# A helical minibinder on phosphonoacetaldehyde reductase

The binder covered a largely helical surface of phosphonoacetaldehyde reductase from the Terrabacteria group. Aromatic and aliphatic side chains lined the middle of this surface, while polar residues and exposed backbone formed its rim. The binder, 69 residues long, lay against it with its first and third helices. All structures and outcomes described here came from computer models, and none was checked by experiment.

Target sequence: MKVSYLAGQAINITATTAPHAMSYKLTSLTGIAHGHAVSVTLPYVYKYMLEIAKKSEDKELKQTFVNLAKIFETSETKLFEVILNIFNEFELEKPTVTEDQLIELINDVNEERLQNNPVLLDKEAIEEIYRSALIVKK

Starting binder: MTKEQKEEFIERLKELIKRAQKGEIISDEEIEEVRSMLEEARKSALMMYFLMAPLVEHLEELNEKNKNQ

Computed backbone of the complex, before any changes:
Amino acid sequence: MKVSYLAGQAINITATTAPHAMSYKLTSLTGIAHGHAVSVTLPYVYKYMLEIAKKSEDKELKQTFVNLAKIFETSETKLFEVILNIFNEFELEKPTVTEDQLIELINDVNEERLQNNPVLLDKEAIEEIYRSALIVKK
Amino acid sequence: MTKEQKEEFIERLKELIKRAQKGEIISDEEIEEVRSMLEEARKSALMMYFLMAPLVEHLEELNEKNKNQ
């Protein structure tokens, strides 16, 4: 039956919007260009979502990441490393922010931009992703 | 997109971004080449499009910065 595949395609599309939602204030605070900001956050958004999917009993969510891994001709267990290695080859410099700026970033993320994300990205998730993607100095 | 096309897209974009990071101005023809690859991904490999689009944008931003120095 193709119905779950089509739903999985829609989930895949919305799963890529979280890096964009998280990029706008980062560009404003650091001066890096928008494509740079999206590119440094994207692997860690996917890492977070993949970890949640591994623990989830939601079979459709798990299948989404199986399908994504097939696009990269790898397994779910290797998917983050493959994505990260691709992005690391571009030598994208991690932006530096202060703890106060990190708080601004977390609070600026627009919940409407995230409402269709297949994994809940609450404030704790957003903080974890930013701390992985950025250099946070005191 | 075929496997070969996906690999070519990634490798070409890596090459162009590395050149732009070193300050090289990337030609309009080379930019249009990767934009064409991105458009093909949009039509037939949507997840590839969403992963690569920010990197193409990064290339274009680097290139504009290099042109203005």

Each variant carried a single swap in the binder and was compared with the reference, the best design up to that point.

## The third helix and the central surface

The swap L51→R replaced a leucine that rested against target L42, Y46 and F72. Predicted binding fell steeply, and the model could not place the binder with confidence. Arginine probably brought a charge into a nonpolar hollow that offered little to compensate for the loss of water.

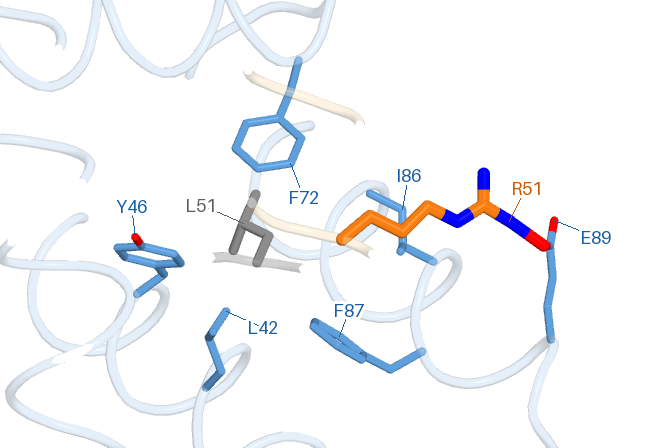
The L51→R swap near target L42, Y46 and F72, with the old side chain gray, the new one orange and target residues blue. Dashes in these pictures mark polar contacts in a single prediction; the text follows the consensus of the predictions, so the two can differ.

P54→K altered a proline one turn along the helix, which touched target V38. This variant scored far below the reference and had no reliable binding pose. Proline is compact, and a long, charged lysine may not have fitted where the helix ran close to the target.

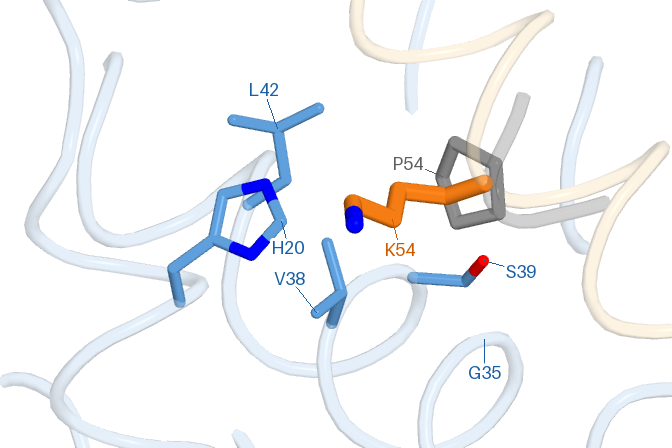
The P54→K swap with target G35, V38 and S39.

M47→K changed a methionine in contact with target N12, L68 and I71. Computed binding went down. The lysine lay against target I71 and F72 and hydrogen-bonded to the I71 backbone, but the whole binder shifted. Despite new contacts elsewhere, binder K3 lost its salt bridge to target E73 and binder I10 left target I86. The lysine's new bond apparently did not repay the displacement.

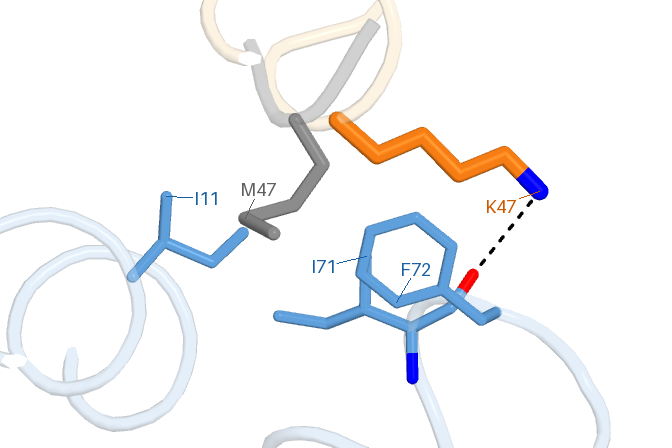
The M47→K swap with target I11, I71 and F72, the old binder laid onto the new pose.

## The first helix and its aromatic neighbors

L13→F substituted a leucine that leaned on target F90. The swap was predicted to weaken binding greatly, and no trustworthy pose emerged. Both residues are hydrophobic, so shape was the likelier problem: a rigid ring may not have fitted the space leucine occupied.

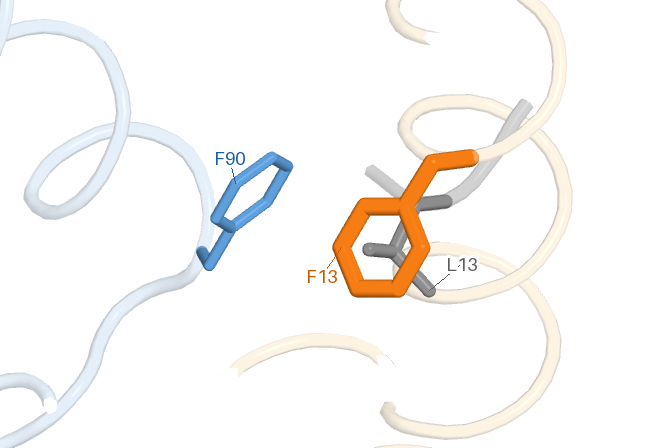
The L13→F swap beside target F90.

K6→R modified a lysine that only grazed target I71. The variant scored above the reference and took its place. The arginine hydrogen-bonded to the backbone of I71, plausibly because its broad guanidinium group reached the carbonyl more readily than lysine's amine. Binder I10, L46 and M47 gained contacts with target F90, Q9 and F72, respectively, although binder Q21 lost its bonds to the target backbone.

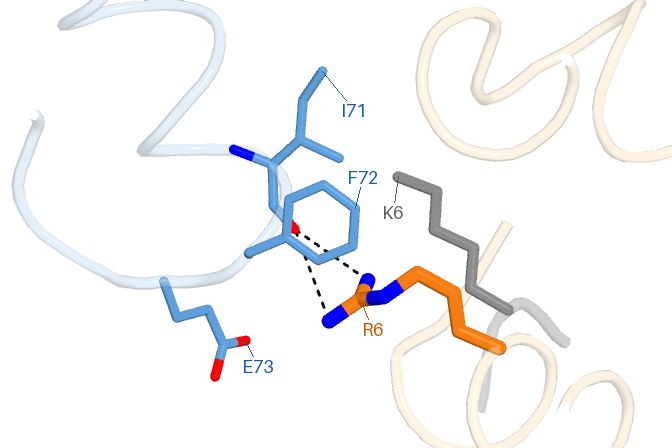
The K6→R swap with target I71, F72 and E73.

## The third helix opposite target V38

In the reference that now carried R6, P54→N exchanged the proline next to target V38 for a modestly sized polar residue. Modelled binding dropped sharply, leaving the binder's placement uncertain. Since asparagine is neutral and shorter than lysine, charge and length alone seemed not to account for the sensitivity of this site.

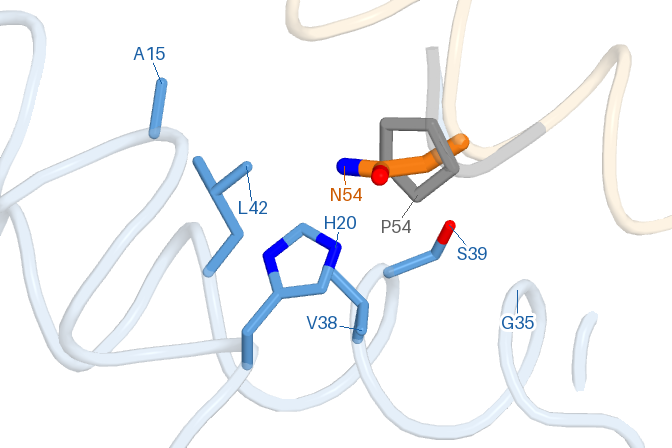
The P54→N swap with target V38, S39 and L42.

P54→Y put an aromatic residue at the same contact with target V38. It scored far below the reference, again without a dependable pose. Tyrosine offered plenty of nonpolar surface, but there was probably no room for it.

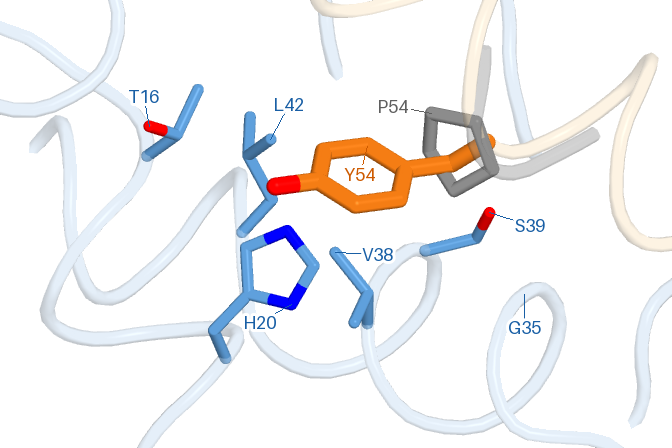
The P54→Y swap with target H20, V38 and L42.

## The margins of the hydrophobic surface

M47→E replaced the methionine, which in the current reference touched target N12, Y46, L68, I71, F72, L79 and I83. The swap was predicted to strengthen binding and was carried forward. The glutamate hydrogen-bonded to target N67 and lay along N67 and L68. Binder M48 came against target I71, binder R6 reached target F72, and binder Q21 regained its bond to the target F90 backbone. Position 47 apparently had access to the polar rim, where a hydrogen-bond acceptor could find a partner while neighbors covered the nonpolar surface.

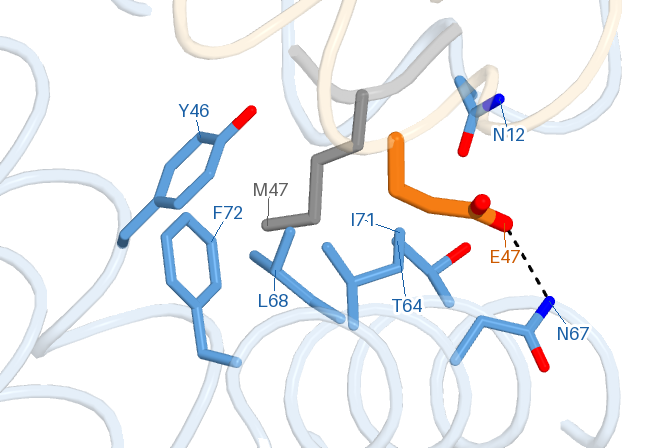
The M47→E swap with target N67, L68, I71 and F72.

I17→V removed a methylene group from an isoleucine touching target F90. Computed binding went up, and this variant, with R6, E47 and V17, became the reference. Valine kept the F90 contact, while binder K18 gained a hydrogen bond to the backbone of target E89 and a salt bridge to target E91. Binder E47 also reached target I11. The smaller side chain may have let the first helix settle closer.

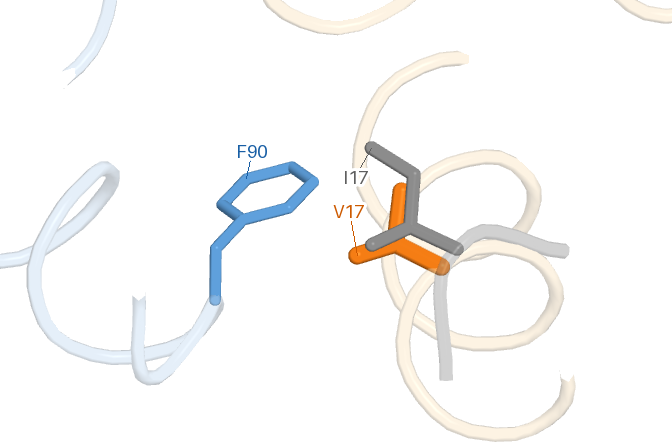
The I17→V swap beside target F90.

## Along the third helix

P54→W replaced the proline, which by then touched target V38 and S39 and made a backbone hydrogen bond to S39. Predicted binding was far weaker, and the model settled on no convincing arrangement. Taken with lysine, asparagine and tyrosine, the result suggested a tight site suited to proline's compact ring and perhaps to the backbone shape it imposes.

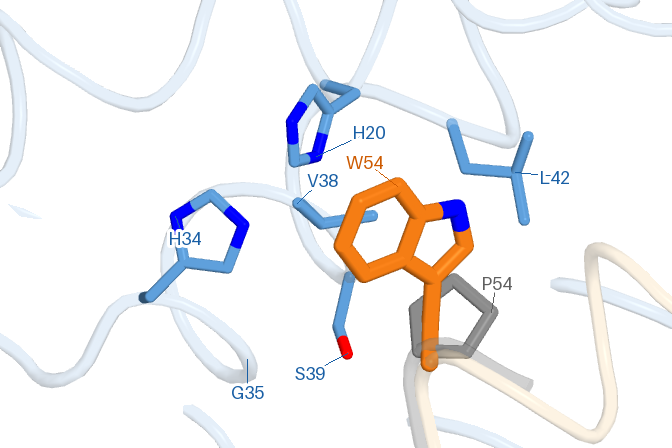
The P54→W swap with target G35, V38, S39 and L42.

L46→P changed a leucine at the start of the helix that touched target Q9. The variant scored level with the reference and was not adopted. Proline made no lasting contact with the target, implying that the Q9 contact contributed little. The first turn of a helix also accepts proline readily, because its amide groups need no partners within the helix.

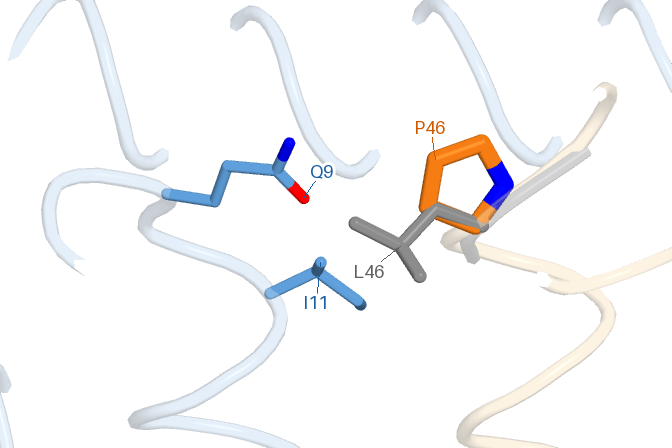
The L46→P swap with target Q9 and I11.

E57→L exchanged a glutamate lying against target G35 for a hydrophobic residue. Computed binding stayed about the same, so the glutamate remained. Leucine still touched G35 and binder H58 joined it there, while binder E61 lost a bond to the backbone of target H36. Neither charge nor extra hydrophobicity seemed to matter much over this glycine.

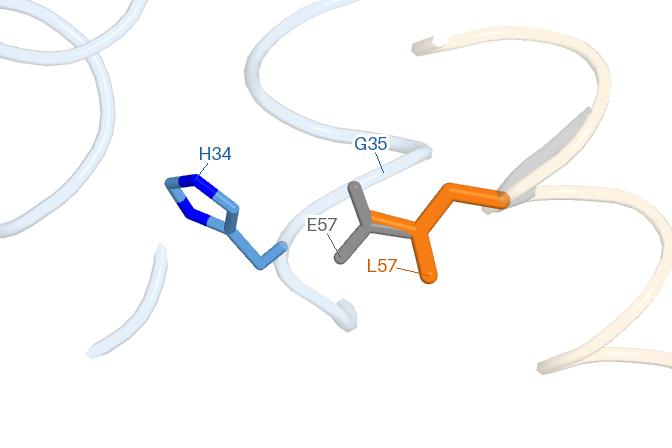
The E57→L swap with target H34 and G35.

## Around the target's phenylalanines

L51→W enlarged the leucine that now sat among target Y46, F72, I83 and F87. This variant scored below the reference. Tryptophan retained those neighbors, added target I86 and hydrogen-bonded to Y46. However, binder E47 lost its hold on target I11 and N67, and binder K18 lost its bond to the target E89 backbone. The hollow seemed to accept bulk better than arginine's charge, but at a cost to the surrounding interface.

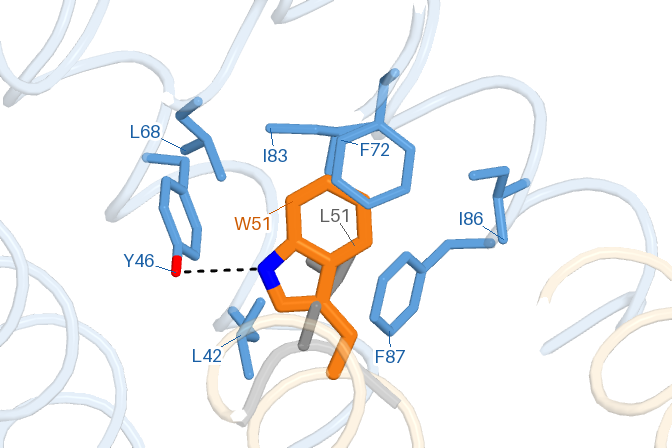
The L51→W swap with target Y46, F72, I83, I86 and F87.

L13→Q placed a polar residue of similar size where leucine met target F90. The swap was predicted to weaken binding. Glutamine still touched F90, and binder P54 and H58 gained contacts with target L42 and L92, so the contacts alone did not explain the loss. An amide is probably a poorer partner for the ring. Together with the phenylalanine variant, this suggested that both shape and hydrophobicity counted here.

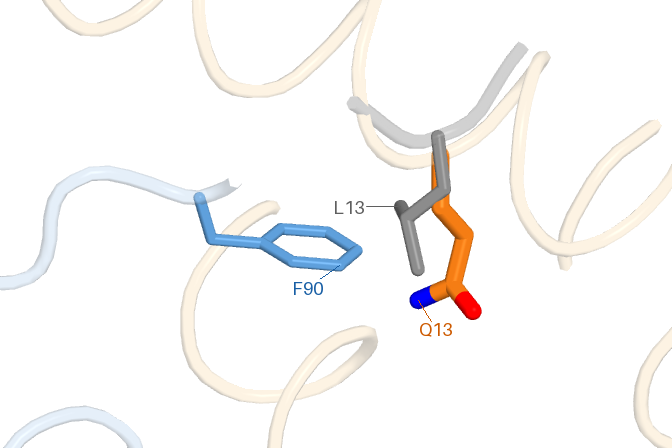
The L13→Q swap beside target F90.

L55→Y replaced a leucine nestled among target F87, F90 and L92. Modelled binding went down by a wide margin. Tyrosine kept these contacts and extended to target S39 and I86, but binder R6 lost its hydrogen bond to target I71 and its contacts with I71 and F72. The larger ring may have levered the binder out of its seat, despite touching more of the target locally.

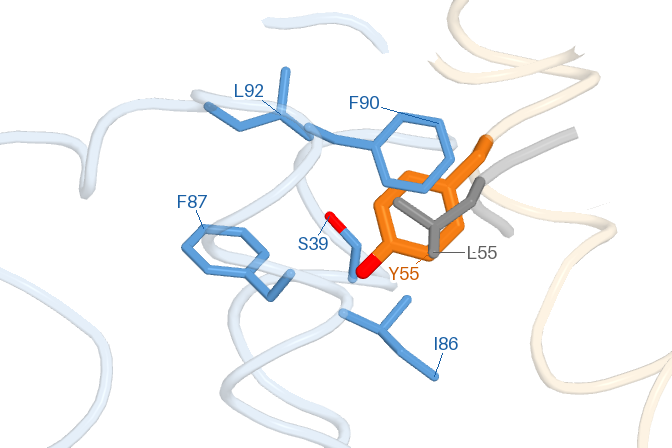
The L55→Y swap with target S39, I86, F87, F90 and L92.

L55→R introduced a charge at the same leucine, beside target F87, F90 and L92. It too scored far below the reference. Arginine held those contacts and hydrogen-bonded to target S39, and binder R6 gained a salt bridge to target E73. Binder K18 and Q21, however, lost their bonds to the target backbone from E89 to E91. Both replacements at position 55 were longer and more polar than leucine, and both appeared to disturb the first helix.

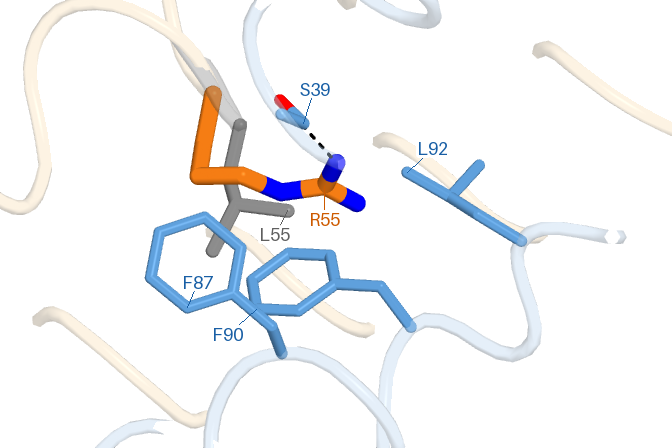
The L55→R swap with target S39, F87, F90 and L92.

## The polar rim

E47→A truncated the glutamate that touched target I11, N67 and L68 and hydrogen-bonded to N67. Computed binding declined. Alanine merely brushed target N12, L68 and I71, and binder M48 lost its contact with I71. This supported the inference that glutamate helped through its own reach and hydrogen bond, beyond any benefit from removing methionine.

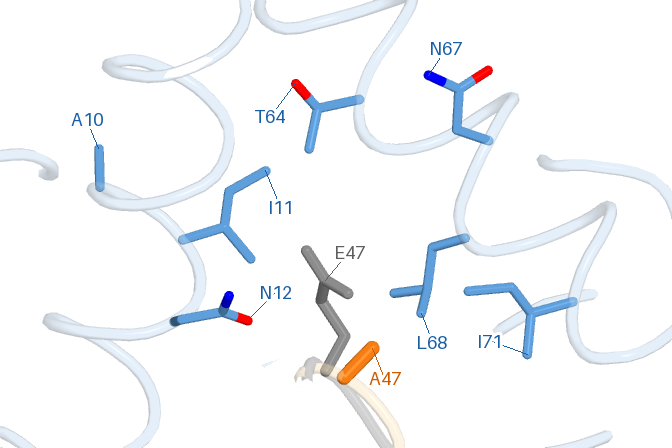
The E47→A swap with target I11, N67, L68 and I71.

K3→A removed a lysine that formed a salt bridge with target E73. Predicted binding was essentially unchanged, and the reference stood. Alanine had little contact with E73, but binder R6 took up the salt bridge, which may have masked the loss.

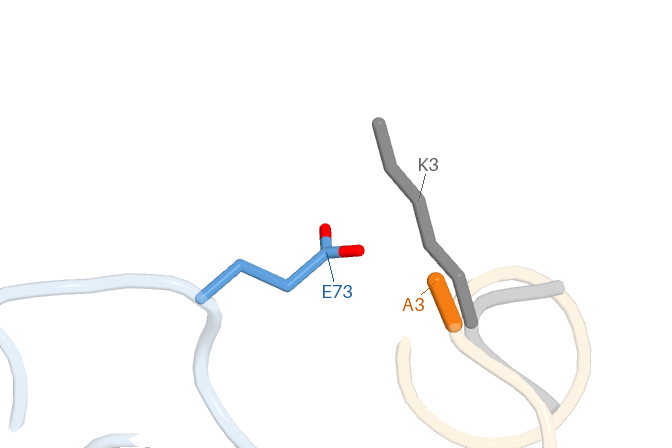
The K3→A swap beside target E73.

E57→D shortened the glutamate that lay against target G35. The variant scored on a par with the reference and was not kept. Aspartate scarcely reached G35, binder E61 lost its bond to the target H34 backbone, and binder E47 left target I11. As with leucine, the side chain at position 57 seemed to matter little.

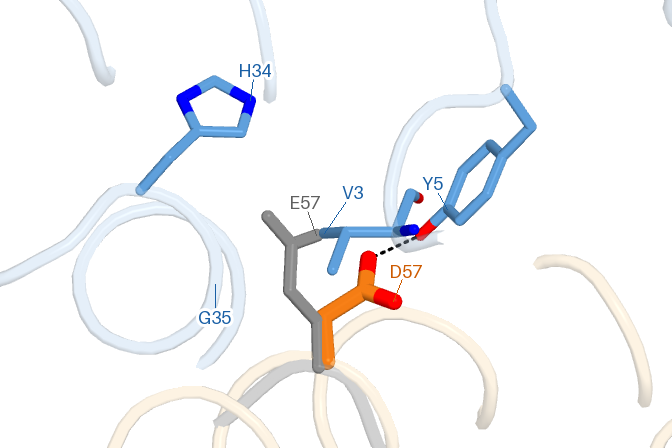
The E57→D swap with target H34 and G35.

## The interface as a whole

The best design combined K6→R + M47→E + I17→V. It scored far above the starting binder, and its interface was predicted with confidence.

Final binder: MTKEQREEFIERLKELVKRAQKGEIISDEEIEEVRSMLEEARKSALEMYFLMAPLVEHLEELNEKNKNQ

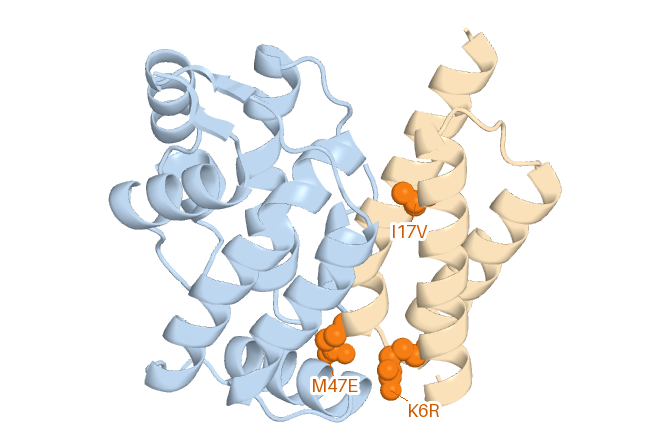
The final complex, with the target pale blue, the binder pale orange and the side chains that differ from the start shown as orange spheres.

The predictions favored a closely fitted aliphatic center. Binder L51 filled the hollow formed by target Y46, F72, I83 and F87, binder L55 met target F87, F90 and L92, and binder L13 rested on target F90. Leucine outscored every aromatic, polar or charged replacement tried at these positions. Proline was strongly preferred at binder position 54, opposite target V38 and S39, although the smallest residues were not tried there. At binder position 17, valine suited target F90 better than isoleucine did.

At the rim, the predictions favored polar side chains able to reach a specific partner: binder R6 to the backbone of target I71, and binder E47 to target N67. Binder K18, Q21 and E61 made further bonds to the target backbone, though they were never varied. Binder positions 3, 46 and 57 tolerated the swaps tried without any gain.

The changes to avoid were extra bulk or polarity in the center, and lysine or alanine at binder position 47. Added local contacts did not ensure stronger predicted binding, particularly when bonds elsewhere on the rim were lost.